# Redesigning a minibinder for an Alteromonadales DUF4313 domain-containing protein

Target sequence: MNVLFNGEKVALKISRGYRHMPKQPFIEAFCLDGEPYASVTVCIPNVSLGEDETVLDTNNIPDSLHSLVESGCVEYSGRTVRSGFCEYPVVRVLAPIK

Starting binder: DELLEELMEEIRDAQEDIQLRIYEEQYEGLEEVVEVYKESIEEEKERVEEERGKKPSLRNYVNTGHNALENVVKQQ

Predicted complex (target, then binder):
Amino acid sequence: MNVLFNGEKVALKISRGYRHMPKQPFIEAFCLDGEPYASVTVCIPNVSLGEDETVLDTNNIPDSLHSLVESGCVEYSGRTVRSGFCEYPVVRVLAPIK
Amino acid sequence: DELLEELMEEIRDAQEDIQLRIYEEQYEGLEEVVEVYKESIEEEKERVEEERGKKPSLRNYVNTGHNALENVVKQQ
Repeated sequence: MNVLFNGEKVALKISRGYRHMPKQPFIEAFCLDGEPYASVTVCIPNVSLGEDETVLDTNNIPDSLHSLVESGCVEYSGRTVRSGFCEYPVVRVLAPIK
Repeated sequence: DELLEELMEEIRDAQEDIQLRIYEEQYEGLEEVVEVYKESIEEEKERVEEERGKKPSLRNYVNTGHNALENVVKQQ
């Protein structure tokens, strides 16, 4: 699945799960030539997440919420979570999770 | 490619460790820990380049905690 981050076309890999949150999906972005581009999601310990919910690292990729919602990859849950002094949106993954 | 997947896993694991330190409010030395992870990732990128015979194009920001660190500094 391809989306635009910061004006660049990237391919997404959506998998499950983090070491401390084994049910939370993570999303990673690759350049179209297959090289790593960025981590798209973040694992915040002890966050209450619904089924297939994950947390977007909008501090790393500021337009990720907009782009992923527009592409149909995720839907915004309407809530955010805090870690330290940063705030991150919670989303539900709509695309297939491998 | 297995080498690229291992690189992304290292980045993900580092992010997870940094967030755990933030959750436990262990900010002392966190900037140095972040720098150690960044250095390890650059070394792994060099190793991947040597083994693949071509230069990887890594554009990700291993900034997980960078903004949190900036906010801690501003509050002092």

All structures and binding outcomes here are computed predictions, not measurements.

## S57D+A68I+V72M

Problem: In binder helix 3, S57 hydrogen-bonds through its backbone to target E35, A68 grazes target C86, and V72 rests on target F85. Is S57D+A68I+V72M predicted to improve or worsen binding?

Solution: Neither; it looks neutral. D57 and M72 keep the same partners, while I68 finds none. The starting design remains the reference, meaning the best design so far.

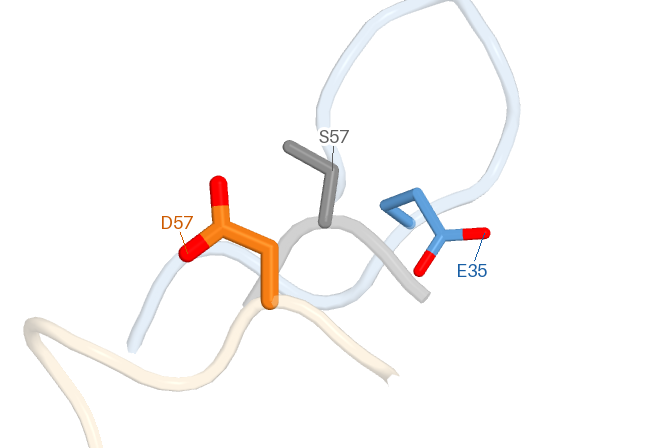
S57D beside target E35, with the old side chain gray, the new one orange and target residues blue. Only one of the repeated predictions is pictured each time, with dashes for its possible hydrogen bonds; the text counts only contacts that most of the models share.

## V48I+N67K+Q75N

Problem: V48 in helix 2 has no lasting target contact, while N67 and Q75 in helix 3 touch target N59 and F85. Is V48I+N67K+Q75N favourable or unfavourable for predicted binding?

Solution: Favourable, and this becomes the reference. The edited positions gain no partners. Binder Q15 gains a hydrogen bond to target S39, but salt bridges to target R19 disappear, so the contacts offer no clear explanation.

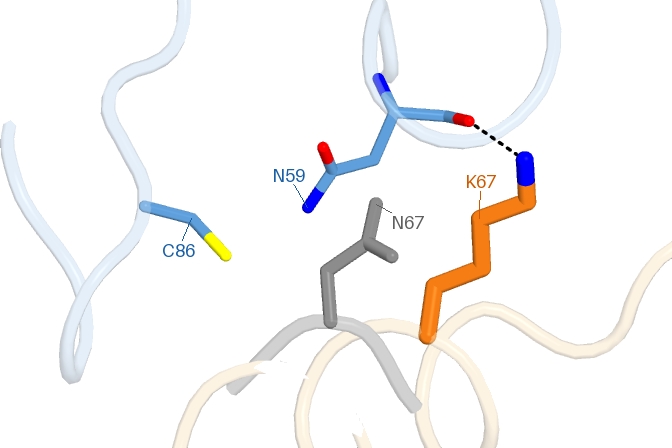
N67K near target N59 and C86.

## R12N+R59Q

Problem: R12 in helix 1 lies against target Y18 and F26 and pairs with E28. R59 in helix 3 pairs with target E8 and touches C31 and Y37. Does R12N+R59Q make a weaker predicted binder?

Solution: No, a stronger one, and both substitutions carry forward. N12 keeps target F26 and hydrogen-bonds to S39, while Q59 disengages. The binder repositions, letting its Q19 hydrogen-bond to target Y88, which may help offset the lost salt bridges.

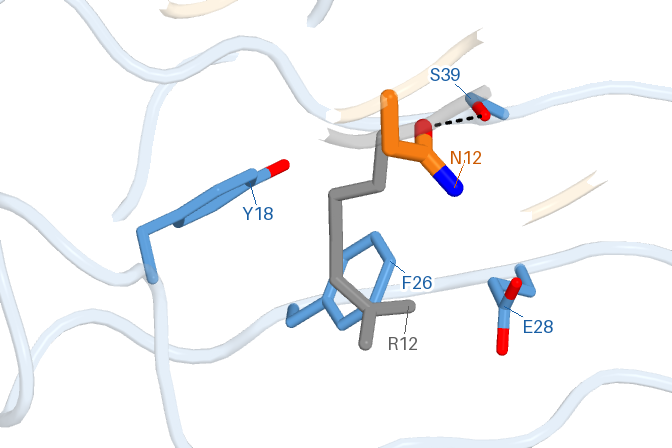
R12N among target Y18, F26, E28 and S39.

## L4F+E16Q+N71L

Problem: In helix 1, L4 touches target P36, and E16 hydrogen-bonds to target H20 and the R19 backbone. N71 in helix 3 bonds to the backbone of target N59. Does L4F+E16Q+N71L tend to improve or spoil modelled binding?

Solution: It spoils it badly. F4 spreads over target G34 to P36 and L71 reaches F85, but Q16 loses target R19 and C43 as the binder shifts. The added hydrophobic contact apparently cannot replace the original polar bonds.

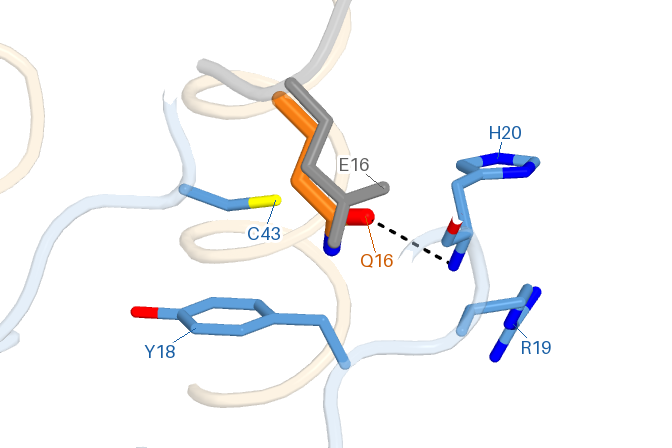
E16Q beside target Y18, R19, H20 and C43.

## Q19Y+N71Q

Problem: Q19 in helix 1 touches target V42 and hydrogen-bonds to S83 and Y88; N71 holds the target's N59 backbone. Does Q19Y+N71Q bring stronger predicted binding than the reference?

Solution: No, it weakens sharply. Y19 keeps the bond to target Y88 but not to S83, Q71 loses contact, and the binder moves. Both larger side chains may misplace their polar groups.

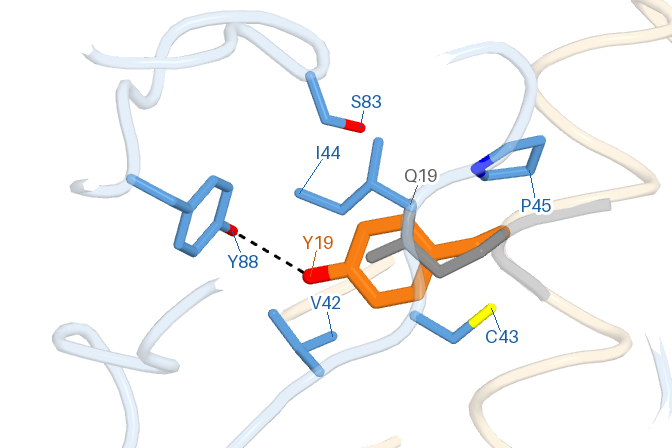
Q19Y near target V42, P45, S83 and Y88.

## L20M+S57R+V72I

Problem: L20 in helix 1 meets target H20 and P45, S57 touches target E35, and V72 touches target S83 and shares a backbone hydrogen bond with F85. True or false: L20M+S57R+V72I is predicted to favor binding.

Solution: False; it disfavors it. M20 keeps its partners, R57 trades target E35 for C31 and a salt bridge with D33, and I72 loses target S83. Binder Q15 also leaves target V42. No single cause stands out.

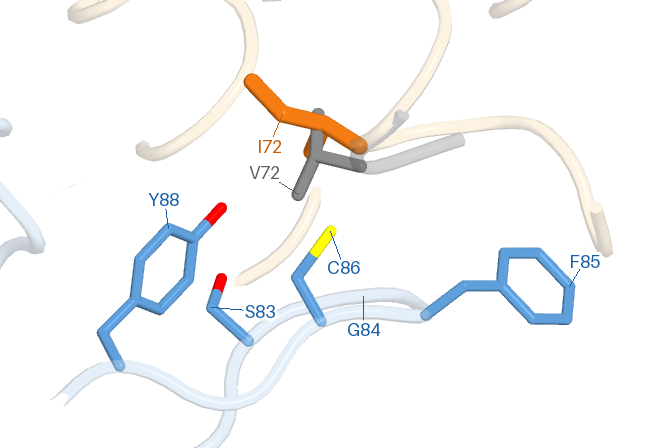
V72I beside target S83, G84 and F85.

## N12D+Y23T+N71L

Problem: In helix 1, N12 hydrogen-bonds to target S39 and Y23 to target N46, while N71 holds the target's N59 backbone. Does N12D+Y23T+N71L improve or worsen predicted binding?

Solution: It worsens it greatly, leaving no reliable bound structure. Plausibly, aspartate is unwelcome near target E28, threonine is too short, and leucine cannot make asparagine's hydrogen bond.

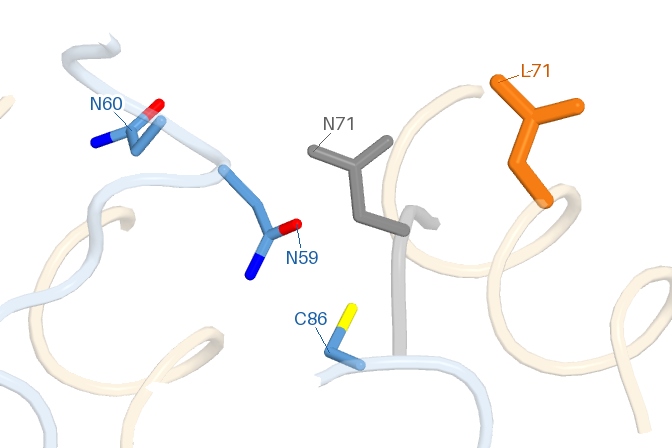
N71L overlaid on the earlier design's pose, near target N59, N60 and C86.

## E16N+N71Q+N75D

Problem: E16 engages target Y18, R19, H20 and C43, N71 bonds to target N59, and N75 rests on target F85. Is E16N+N71Q+N75D expected to be favourable for binding?

Solution: It is strongly unfavourable, and the binder cannot be placed with confidence. Shortening and neutralizing position 16 may break its hold on the target loop, though the other substitutions could contribute.

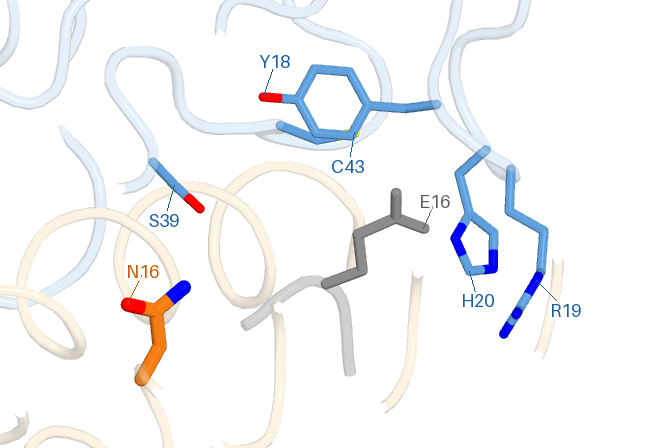
E16N superimposed on the earlier design's pose, near target Y18, R19, H20 and C43.

## L20Y+A68L+V72Q

Problem: L20 touches target H20 and P45, A68 sits against target N60, and V72 meets target S83 and F85. Does L20Y+A68L+V72Q weaken predicted binding?

Solution: Yes, greatly. Y20 keeps its partners and Q72 bonds to the backbone of target S83 and F85, but L68 loses target N60, and binder Q19 its bond to target Y88. Extra bulk on helix 3 may disturb the fit.

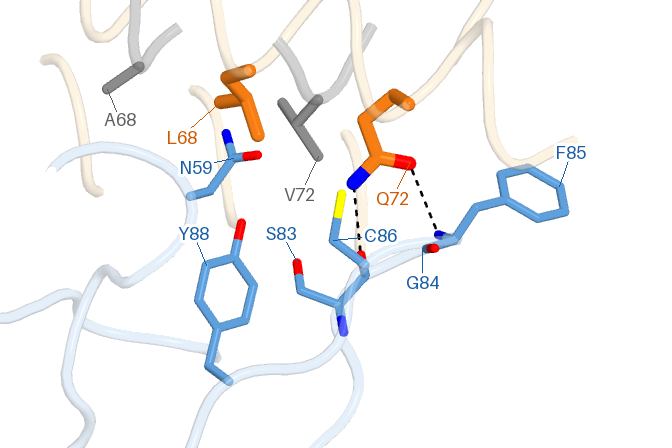
V72Q and A68L near target N59, S83, F85 and Y88, with the old binder overlaid on the new pose.

## Q19M+N71F+V72L

Problem: Q19 hydrogen-bonds to target S83 and Y88, N71 to target N59, and V72's backbone to target F85. Does Q19M+N71F+V72L tend to improve or spoil modelled binding?

Solution: It spoils it severely. The binder shifts, M19 keeps only target V42, and F71 and L72 lean on target F85. All those hydrogen bonds vanish, suggesting that hydrophobic contact is a poor replacement here.

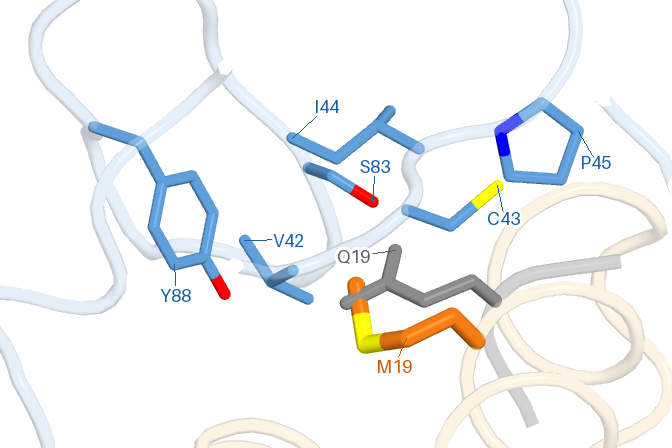
Q19M near target V42, S83 and Y88.

## N12R+Q15K+L20F

Problem: Along helix 1, N12 meets target F26 and S39, Q15 touches target V42, and L20 touches target H20 and P45. Does N12R+Q15K+L20F bring stronger predicted binding than the reference?

Solution: Yes, and it becomes the reference. R12 recovers target Y18 and the E28 salt bridge, while F20 keeps leucine's partners. K15 pairs with target D57 and hydrogen-bonds to the S39 side chain and the S39 and T41 backbone. Lysine's long reach and charged tip probably suit this site, although the credit is shared.

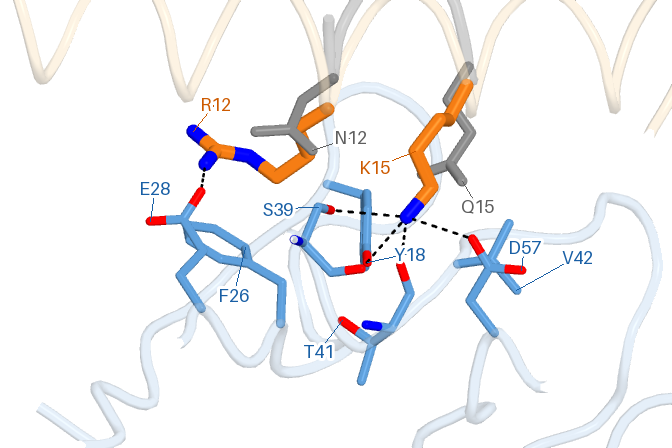
Q15K and N12R among target Y18, F26, E28, S39, T41 and D57.

## Q19Y+F20R+Q76E

Problem: Q19 hydrogen-bonds to target S83 and Y88, F20 covers target H20 and P45, and terminal Q76 bonds to the target's F85 backbone. True or false: Q19Y+F20R+Q76E is predicted to favor binding.

Solution: False; it strongly disfavors it. Y19 again loses the bond to target S83, R20 lets go of target H20, and E76 only brushes target F85. These losses probably add up.

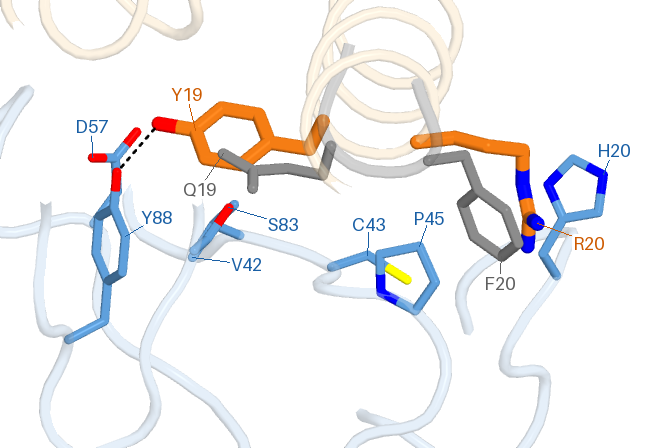
Q19Y and F20R near target H20, P45, S83 and Y88.

## R12F+E16W+N71Y

Problem: R12 pairs with target E28, E16 hydrogen-bonds to target H20, and N71 now only skims target N59. Does R12F+E16W+N71Y improve or worsen predicted binding?

Solution: It worsens it drastically, and no dependable complex emerges. The bulky rings likely fit poorly where charged side chains made directional bonds.

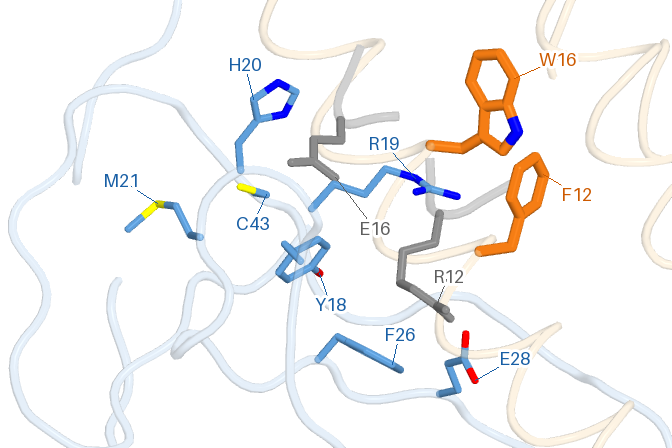
E16W and R12F laid over the earlier design's pose, near target Y18, H20, F26 and E28.

## Y23F+S57N+Y61E

Problem: Y23 touches target P45 and hydrogen-bonds to N46. In helix 3, S57 meets target E35 and Y61 lies across target P36, Y37 and A38. Is Y23F+S57N+Y61E favourable or unfavourable for predicted binding?

Solution: Very unfavourable. F23 keeps its packing but lacks the hydroxyl to bond, N57 loosens, and E61 abandons the target patch as the binder moves. Losing an aromatic ring over that patch is a likely cost.

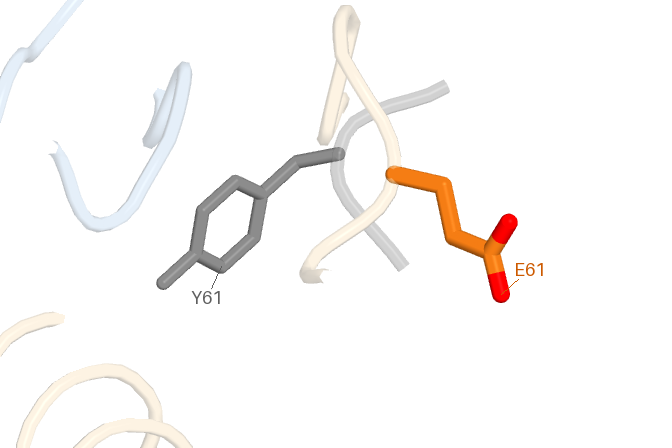
Y61E, with the old binder overlaid on the new pose and no target residue near enough to draw.

## M8F+E9K+Y27H

Problem: In helix 1, M8 nestles against target E28, F30 and P36, and E9 grazes target R19. Loop residue Y27 brushes target G84. Does M8F+E9K+Y27H make a weaker predicted binder?

Solution: Yes, weaker. F8 keeps methionine's partners, K9 and H27 make no lasting contact, and binder N75 and Q76 lose their hydrogen bonds. Why those distant bonds break is unclear.

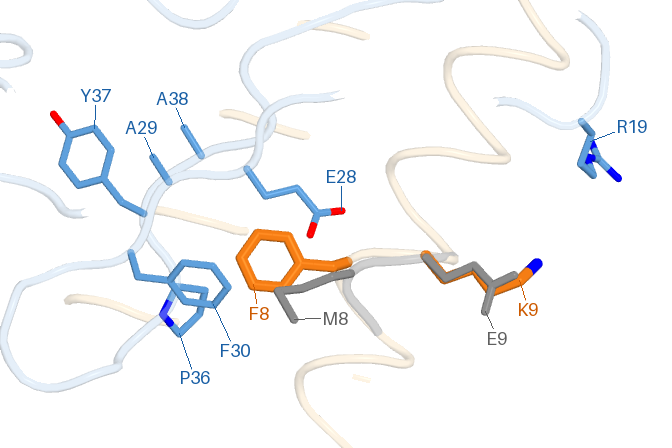
M8F and E9K near target R19, E28, F30 and P36.

## K15H+S57V+V72F

Problem: K15 bonds to target S39, T41 and D57, S57 touches target E35, and V72 skims target N59 and Y88. Does K15H+S57V+V72F tend to improve or spoil modelled binding?

Solution: It spoils it heavily. V57's backbone bonds to target E35 and F72 reaches target F85, but H15 disengages. Histidine is probably too short and too weakly charged to replace lysine.

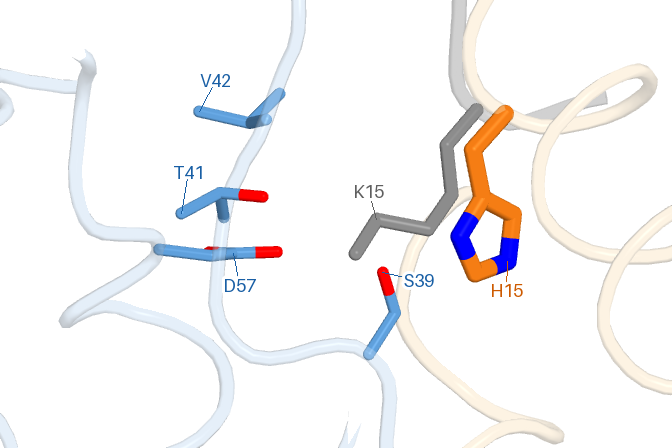
K15H near target S39, T41, V42 and D57.

## I11A+K15Q+Y23H

Problem: In helix 1, I11 grazes target S39, K15 bonds to target S39, T41 and D57, and Y23 bonds to target N46. Does I11A+K15Q+Y23H bring stronger predicted binding than the reference?

Solution: No, it falls steeply. The binder shifts, A11 loses touch, and Q15 only brushes target S39. H23 swaps target N46 for bonds to S83 and the P45 backbone, which apparently cannot compensate for the lost lysine network.

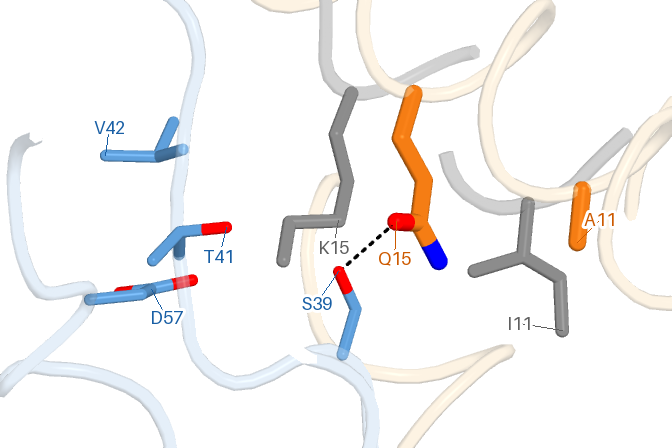
K15Q and I11A near target S39, T41, V42 and D57.

## What this target wants

The best design is the N12R+Q15K+L20F variant, predicted to bind far better than the start. It carries Q15K+L20F+V48I+R59Q+N67K+Q75N, with the original R12 restored.

Final binder: DELLEELMEEIRDAKEDIQFRIYEEQYEGLEEVVEVYKESIEEEKERIEEERGKKPSLQNYVNTGHKALENVVKNQ

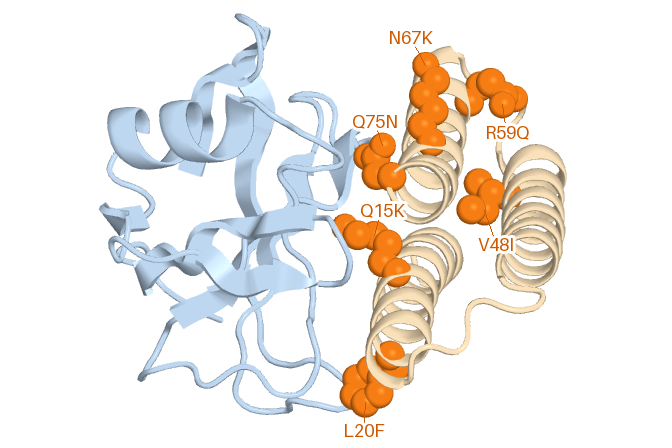
The final complex, with the target pale blue, the binder pale orange and side chains that differ from the start as orange spheres.

The predictions favor an interface carried by helix 1, though every variant combines substitutions, so individual preferences are inferred. The central positions favor long polar side chains: K15 for target S39, T41 and D57, E16 for target H20, and Q19 for target S83 and Y88. R12 pairs with target E28, although asparagine also appears there in an improved variant.

Around these, the modelled interface uses M8 against target F30 and P36, hydrophobic F20 against target H20 and P45, and the hydroxyl of Y23 for target N46. Helix 3 adds aromatic Y61 over target P36 to A38 and small A68 beside target N60.

The predictions discourage replacing K15, E16, Q19 or Y23, or trading polar bonds for hydrophobic bulk. Every variant altering N71 also fares much worse, even though that residue hardly meets the target in the final design.